# Substitutions in a nanobody against a TfoX N-terminal domain protein

The target is a TfoX N-terminal domain-containing protein from Alphaproteobacteria.

Target sequence: MAIDEELSARVRDRLEGLEGLGEKKMFGGLCFLVNGHMVVAVSRRKSGEGSYLFRIGKENADAAKKLGRSEPMVHGGRKMSGFYYVDADDVSDAHFEEWISVAVENAFSLPPKA

Starting nanobody, numbered sequentially along the chain: EVQLVESGGGLVQPGGSLTLSCAASGSISAVADMAWYRQAPGKKRELVAEITGRGSTDYMDSVKGRFTISRDNAKNSVYLQMNSLRAEDTAVYYCAAMVITGDDEPEFHWGQGTLVTVSS

Predicted complex (target, then binder):
């Protein structure tokens, strides 16, 4: 149960240079933030399954629909608008770029956390 | 304010069982990934078990087959069933979670810990 350096480096390299970029460790993974707002969380289970949890915002559901191959985050039977799981081992480079671009724009659209 | 509160720790003989509970309270829309960590005296905190928002579980090698993590989303709770306990399982056990608040903001929280002592 350790941070997957390859997946984390991929995201870190894409986000490098953004103003307000931060990182927080999570359960076997890493969460990337902009001005305190989650952009994407990255994890890989010991069994080898890699996952992204993207926060793209409630207003961007159409982007998730267009990209496909994602699962909305669900809790107690309720969909959590704006949060999407994407299989890190199945996403194309082009779709990865689109997911992260929307997530970054969403994070910048929010007021910085106090 | 969101809080994670662990319970269920105590003194147990080798080979015994305990169930740990962790309840998340406060203004909560969801509890995403949850995990149990432990820290024995003089050692680093280590990840024991995790359960993802999608319900997938994973365990450290030394507890596989003896410990079971589960969750009850209606109660915003996670549990650790610990069977066949050994002296080396003695530690303070901590609950950790990514919680989505009522404002749909993710937050990372730790509990205060519950002591498990395995001793004859």
């Amino acid at each position: 149960m350790a941070i997957d350096e390859e997946l984390s480096a991929r995201v870190r390299d894409r986000l490098e240079g953004l103003e307000g970029l931060g990182e927080k460790k999570m359960f076997g993974g890493l969460c990337f933030l902009v001005n305190g707002h989650m952009v994407v969380a990255v994890s890989r289970r010991k069994s080898g399954e890699g996952s992204y949890l993207f926060r793209i915002g409630k207003e961007n559901a159409d982007a998730a629909k267009k990209l496909g191959r994602s699962e909305p985050m669900v809790h107690g039977g309720r969909k959590m608008s704006g949060f999407y799981y994407v299989d890190a081992d199945d996403v194309s480079d082009a779709h990865f770029e689109e997911w992260i671009s929307v997530a970054v724009e969403n994070a910048f659209s929010l007021p910085p956390k106090a | 304010e969101v809080q994670l509160v662990e319970s269920g720790g105590g003194l147990v003989q080798p080979g015994g069982s305990l169930t740990l509970s962790c309840a998340a309270s406060g203004s909560i829309s969801a509890v995403a990934d949850m995990a149990w960590y432990r820290q024995a005296p003089g050692k680093k905190r280590e990840l024991v078990a995790e359960i993802t928002g999608r319900g997938s579980t994973d365990y450290m090698d030394s507890v596989k087959g003896r410990f079971t993590i589960s969750r009850d989303n209606a109660k915003n709770s996670v549990y650790l069933q610990m069977n066949s306990l050994r002296a080396e399982d003695t530690a303070v056990y901590y609950c950790a979670a990514m919680v989505i608040t009522g404002d749909d903001e993710p937050e990372f929280h730790w509990g205060q810990g519950t002591l498990v002592t395995v001793s004859s």

Every structure and binding effect here is computed, so treat each as a plausible guess rather than a measurement.

## Serine in place of Ala30

The binder's Ala30, in CDR1, rests against target His75 and Met80. Would serine here change binding? Yes, the variant is predicted to bind more weakly. Its placement on the target is uncertain, so contacts cannot explain why. The starting nanobody remains the working design.

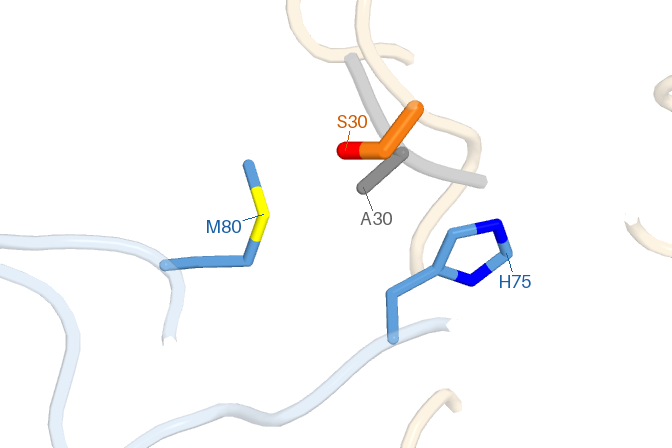
Serine in place of Ala30 beside target His75 and Met80, with the old side chain gray, the new one orange and target residues blue. Dashes in these pictures mark polar contacts in a single prediction; the text follows the consensus of the predictions, so the two can differ.

## Aspartate in place of Ala30, tryptophan in place of Arg54, phenylalanine in place of Glu105

Besides Ala30, this variant replaces two charged residues. CDR2's Arg54 pairs with target Glu71 and touches Tyr85. CDR3's Glu105 forms salt bridges with target Arg55 and Lys113 and hydrogen-bonds to His37. Does the variant gain or lose affinity? It loses heavily in the prediction, with no reliable binding position. Aromatic rings cannot replace those salt bridges, a likely cost, though no substitution is isolated.

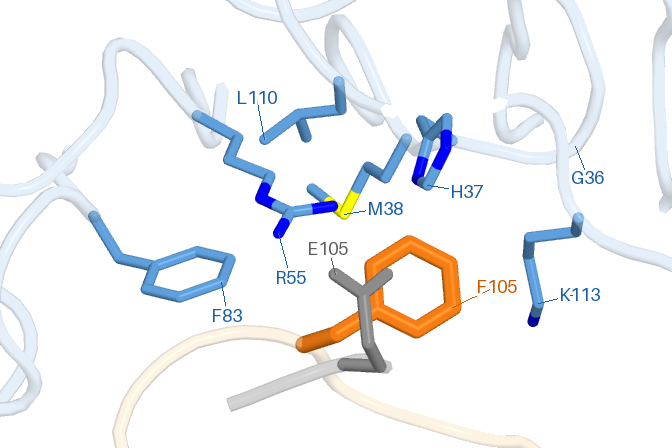
Phenylalanine in place of Glu105, near target His37, Arg55 and Lys113.

## Tyrosine in place of Val31, valine in place of Ala96

CDR1's Val31 touches target His75 and makes a backbone hydrogen bond to it, while CDR3's Ala96 meets target Phe27. Is this variant worth synthesizing for tighter binding? No, it is predicted to bind far worse. No clear arrangement emerges, but either larger side chain could crowd its site.

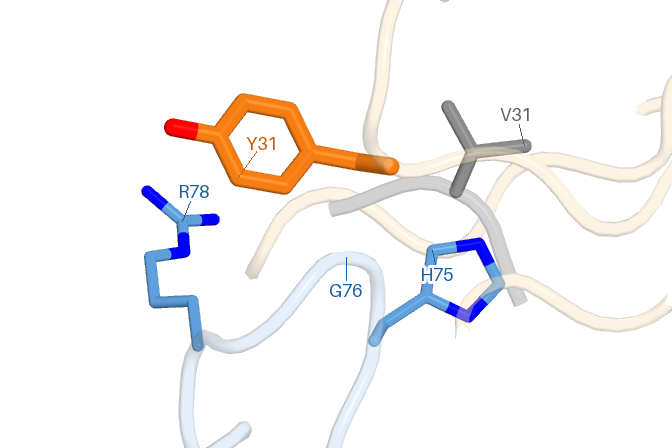
Tyrosine in place of Val31, near target His75, Gly76 and Arg78.

## Tyrosine in place of Asp58

Asp58, in CDR2, lies against target Met1 and Lys46 and hydrogen-bonds to the lysine's backbone. Would tyrosine make a difference? Yes, modelled binding weakens. The new contacts are uncertain, but a small acid plausibly suits this lysine-bearing loop better than a bulky neutral ring.

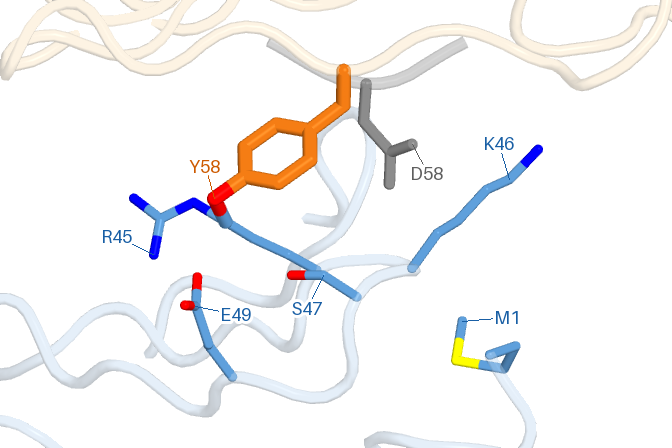
Tyrosine in place of Asp58, near target Met1, Arg45 and Lys46.

## Arginine in place of Gly53

CDR2's Gly53 only grazes target Val74 and Tyr85. Does arginine raise or lower affinity? Predicted affinity falls sharply, and the binder has no convincing placement. There may be too little room for a long, charged side chain.

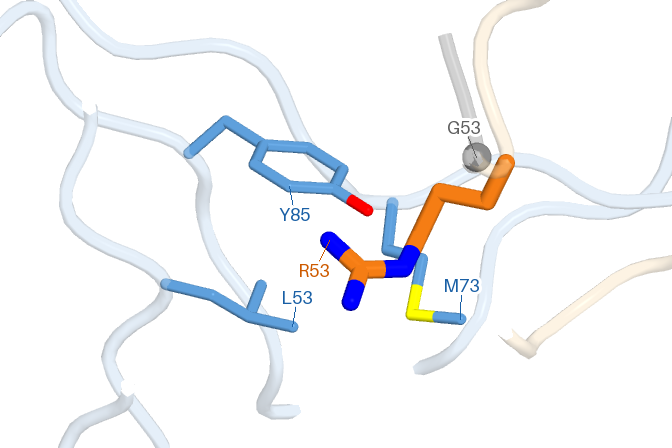
Arginine in place of Gly53, overlaid on the working design's pose beside target Leu53, Met73 and Tyr85.

## Methionine in place of Glu105

This time Glu105, the partner of target His37, Arg55 and Lys113, changes alone. Is the variant worth making? No, it is expected to bind much more weakly. Its geometry is unresolved, but methionine offers similar length without the carboxylate, which suggests that the charge and hydrogen bonding matter.

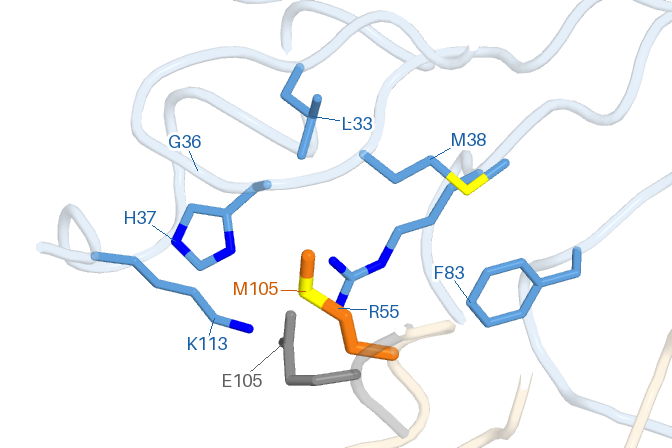
Methionine in place of Glu105, near target His37, Arg55 and Lys113.

## Aspartate in place of Ala30, lysine in place of Asp33, leucine in place of Met34

All three sit in CDR1. Ala30 meets target His75 and Met80, Asp33 lies against target Phe27, and Met34 just brushes that ring. Would binding differ? Yes, it is predicted to be far weaker, with no dependable complex. New charges beside hydrophobic target residues may be costly, though the effects cannot be separated.

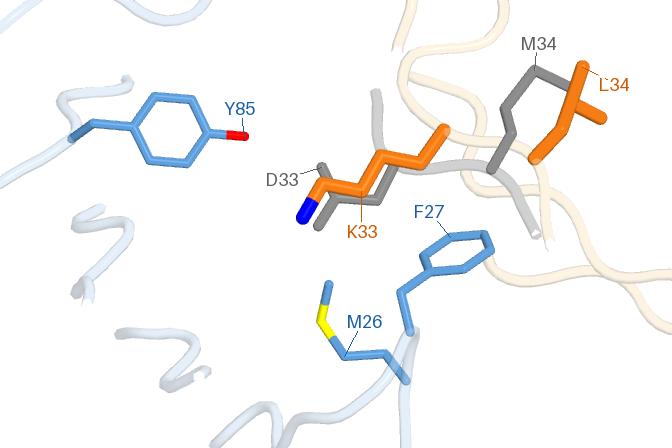
Lysine in place of Asp33 and leucine in place of Met34, near target Met26, Phe27 and Tyr85.

## Phenylalanine in place of Asp33, serine in place of Gly53

Asp33 holds a charge against target Phe27, while Gly53 hardly reaches target Val74 and Tyr85. Does this pair gain or lose affinity? It gains predicted affinity and becomes the working design.

Phe33 nestles against target Met1, Met26, Leu53 and Tyr85, and Ser53 hydrogen-bonds to that tyrosine. Target Phe27 picks up binder Phe108 and Trp110, though it loses binder Ala35. An aromatic ring probably suits this greasy patch better than an acid, and serine adds a polar contact with little bulk. Either or both could explain the gain.

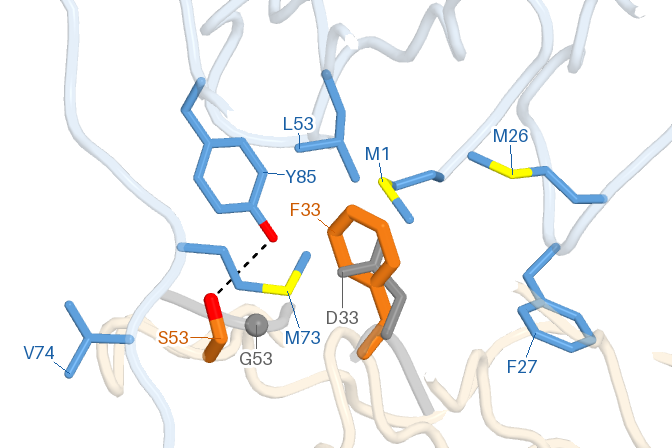
Phenylalanine in place of Asp33 and serine in place of Gly53, near target Met1, Met26, Phe27, Leu53 and Tyr85.

## Alanine in place of Val31, proline in place of Thr57, tyrosine in place of Asp104

Each old residue makes a backbone hydrogen bond: Val31 to target His75, CDR2's Thr57 to target Arg45, and CDR3's Asp104 to target Arg55. Asp104 also pairs with target Lys58. Is this variant worth synthesizing? No, computed binding is far worse, and the binder's position is uncertain. Proline could distort the backbone, and tyrosine cannot keep the salt bridge.

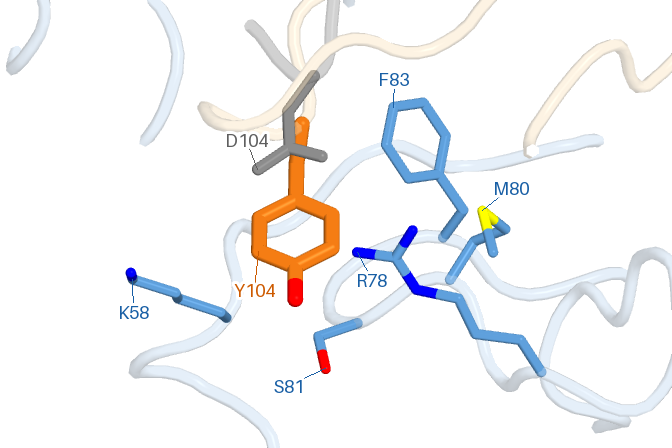
Tyrosine in place of Asp104, near target Lys58, Arg78 and Phe83.

## Aspartate in place of Gly102

Gly102, in CDR3, makes no lasting contact with the target. Would aspartate alter binding? No, the prediction is essentially unchanged, and the working design keeps glycine. Aspartate finds no steady partner either, which probably explains the indifference.

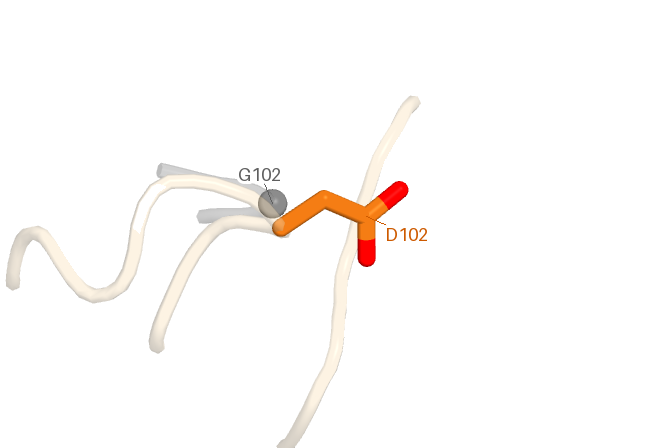
Aspartate in place of Gly102, with no target residue close enough to draw.

## Serine in place of Ala30, aspartate in place of both Glu50 and Thr52

Ala30 touches target His75 and Met80. In CDR2, Glu50 hydrogen-bonds to the backbone of target Met1, and Thr52 skims target Arg45. Does affinity rise or fall? It is predicted to rise, and all three substitutions enter the working design.

Ser30 keeps alanine's contacts and adds a hydrogen bond to target His75. Asp50 forms a salt bridge with target Arg45, while Asp52 only brushes target Arg45 and Tyr85. Better charge pairing may help. The same serine hurt on its own in the starting nanobody, so it may depend on its surroundings or simply be carried along by the aspartates.

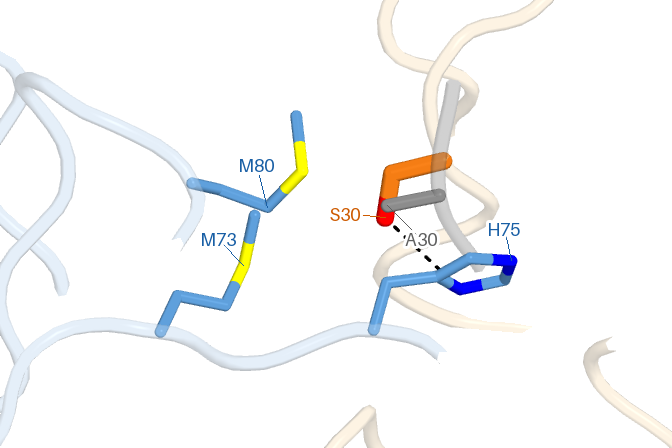
Serine in place of Ala30, near target Met73, His75 and Met80.

## Aspartate in place of both Ser30 and Ala32, leucine in place of Met98

In CDR1, Ser30 hydrogen-bonds to target His75 and Ala32 touches target Met73. CDR3's Met98 lies against target Met26 and Met38. Is this one worth making? No, predicted binding is much weaker, with no trustworthy placement. Acids may sit poorly beside the target's methionines, and branched leucine may fit less well than flexible methionine.

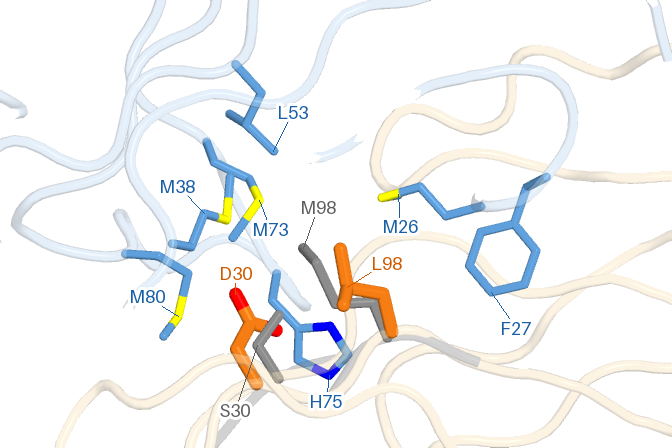
Aspartate in place of Ser30 and leucine in place of Met98, overlaid on the working design's pose near target Met26, Met38, His75 and Met80.

## Phenylalanine in place of Ser53, tyrosine in place of Arg54

Ser53 touches target Met73 and hydrogen-bonds to target Tyr85. Arg54 leans on that tyrosine and hydrogen-bonds to target Ser51. Would two rings change binding? Yes, it becomes far weaker in the prediction.

Phe53 meets target Met73, Val74 and Tyr85, and Tyr54 hydrogen-bonds to target Glu71. However, the hydrogen bonds made by binder Ser53 and Ser30 disappear. The added packing apparently does not repay the disturbance.

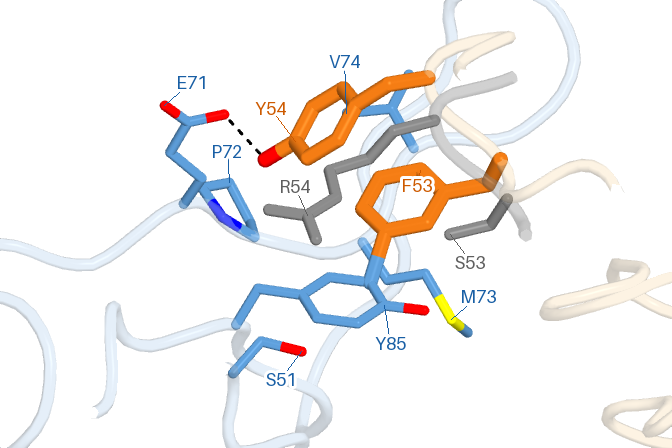
Phenylalanine in place of Ser53 and tyrosine in place of Arg54, near target Glu71, Met73, Val74 and Tyr85.

## Leucine in place of Arg54, asparagine in place of Glu105

Arg54 contacts target Ser51 and Tyr85, while Glu105 bridges target Arg55 and Lys113. Does removing both charges gain or lose affinity? It loses predicted affinity. Leu54 rests on target Val74 and Tyr85, and Asn105 hydrogen-bonds to target Lys113. The missing salt bridges are a likely cost, consistent with the methionine variant, though leucine may contribute.

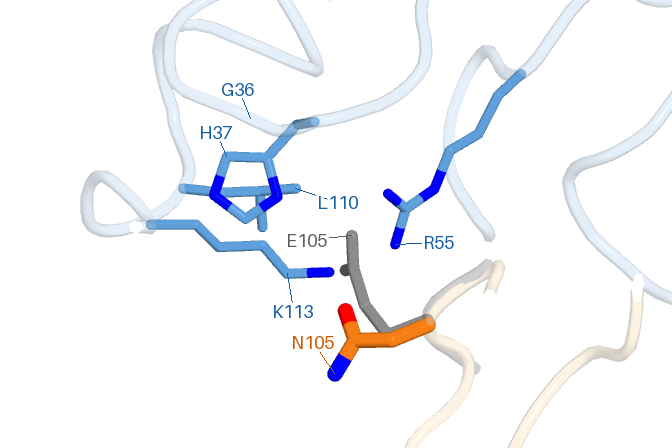
Asparagine in place of Glu105, near target His37, Arg55 and Lys113.

## Valine in place of Phe33, phenylalanine in place of Arg54

Phe33 now touches target Met26, Phe27 and Leu53, and Arg54 meets target Ser51 and Tyr85. Is this variant a good candidate for tighter binding? No, it is expected to bind worse.

Val33 reaches only target Phe27, Phe54 lies against target Val74 and Tyr85, and binder Asp50 loses its salt bridge. Valine may cover too little of the hydrophobic patch, although losing arginine could also matter.

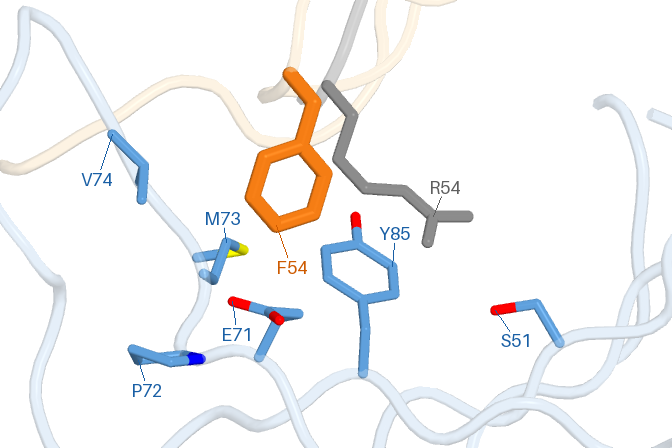
Phenylalanine in place of Arg54, near target Ser51, Glu71, Val74 and Tyr85.

## Asparagine in place of Val31, tryptophan in place of Glu105

Val31 now only grazes target His75, while Glu105 still engages target His37, Arg55 and Lys113. Would the variant bind differently? Yes, far more weakly by prediction. Its contacts cannot be assigned reliably, but losing the glutamate is again a plausible cause.

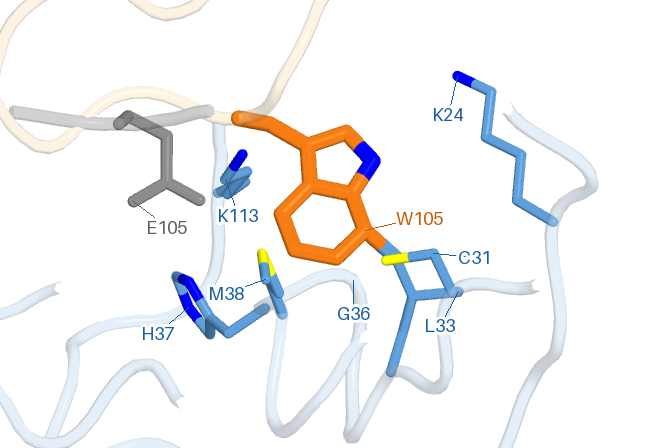
Tryptophan in place of Glu105, near target His37, Met38 and Lys113.

## Alanine in place of Met34

CDR1's Met34 has no consistent target contact in the working design. Does trimming it gain or lose affinity? It gains predicted affinity, and alanine joins the working design.

Ala34 makes no steady contact either, but other residues adjust. Binder Ser29 meets target His75, binder Phe33 reaches target Met1, and binder Asp50 hydrogen-bonds to that methionine's backbone. Some contacts fade, including binder Ser30's with target Met80. The effect seems indirect, perhaps because a smaller side chain lets the loops settle differently.

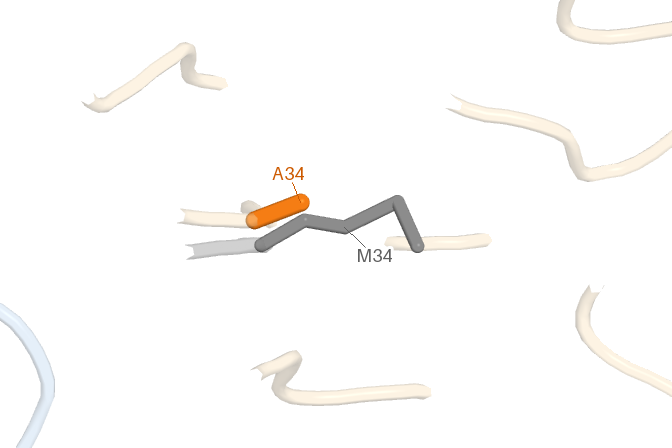
Alanine in place of Met34, with no target residue near enough to show.

## Aspartate in place of Phe33, glutamate in place of Asp50, threonine in place of Asp52

Phe33 touches target Met1 and Phe27, and both aspartates now form salt bridges with target Arg45. Is restoring these starting residues worthwhile? No, modelled binding is far worse.

Asp33 hydrogen-bonds to target Tyr85, but Glu50 merely rests against target Arg45 and Thr52 scarcely reaches it. Losing hydrophobic packing and salt bridges together probably explains the drop. Glutamate keeps the charge without making the bridge, suggesting that geometry matters too.

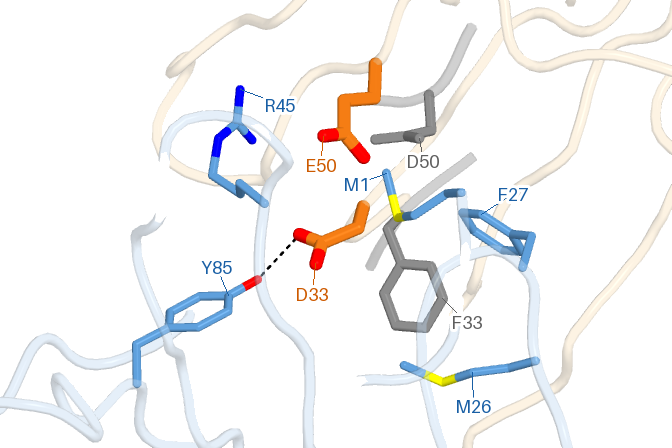
Aspartate in place of Phe33 and glutamate in place of Asp50, near target Met1, Phe27, Arg45 and Tyr85.

## Tyrosine in place of both Phe33 and Asp52

Phe33 sits against target Met1 and Phe27, and Asp52 pairs with target Arg45. Would tyrosines change binding? Yes, it is predicted to weaken greatly, so the working design stands.

Tyr33 keeps only target Phe27, and Tyr52 lies against target Arg45 and Tyr85 without a salt bridge. Binder Tyr37 parts from target Phe27, and binder Asp50 from target Met1. Extra bulk and lost charge may both contribute.

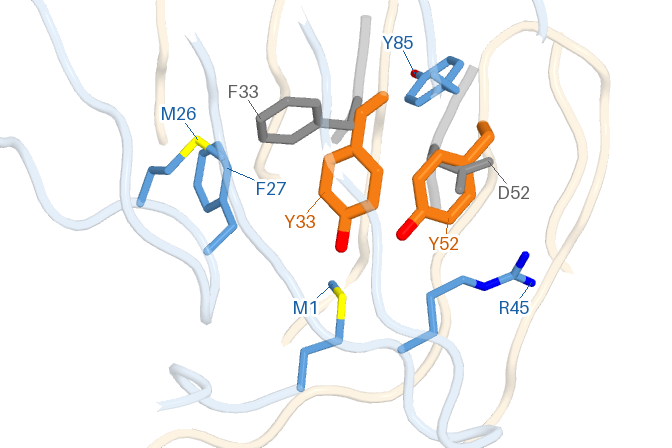
Tyrosine in place of Phe33 and Asp52, near target Met1, Phe27, Arg45 and Tyr85.

## What this target wants from a binder

The best design carries Ser30, Phe33, Ala34, Asp50, Asp52 and Ser53. It is predicted to bind far better than the starting nanobody, through a confidently modelled interface.

Final sequence: EVQLVESGGGLVQPGGSLTLSCAASGSISSVAFAAWYRQAPGKKRELVADIDSRGSTDYMDSVKGRFTISRDNAKNSVYLQMNSLRAEDTAVYYCAAMVITGDDEPEFHWGQGTLVTVSS

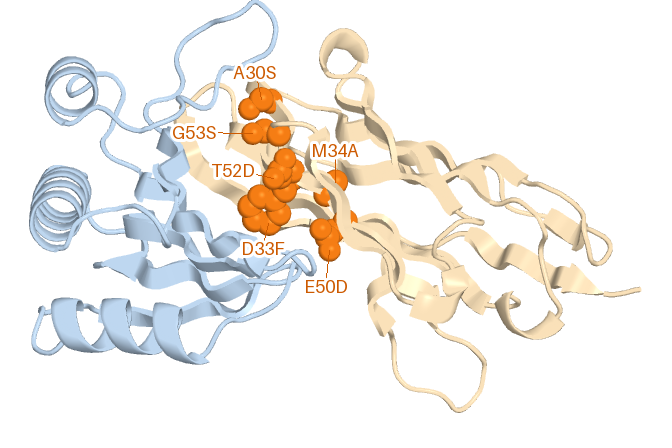
The whole final complex, with the target pale blue, the binder pale orange and side chains that differ from the start as orange spheres.

The predictions favor hydrophobic cover for the target's Phe27 and nearby methionines. Binder Phe33, Ala35, Tyr37, Ala96 and Phe108 surround that ring, while binder Met98 and Pro106 meet target Met38.

They also favor acids facing the target's basic residues: binder Asp50, Asp52 and Asp58 at target Arg45, binder Asp61 at target Lys46, and binder Glu105 at target Arg55 and Lys113. Single substitutions support Asp58 and Glu105 most directly.

Elsewhere on the binder, the predictions prefer a small residue at 53, where serine hydrogen-bonds to target Tyr85, and alanine over methionine at 34. Arg54, which pairs with target Glu71, looks worth keeping, although it is never replaced alone.

The changes to avoid are neutralizing Glu105 and putting bulky side chains at 53 or 58. Variants with several substitutions also argue, less directly, against tyrosine at 52 and charges at 30, 32 or 33, where CDR1 faces the target's hydrophobic residues.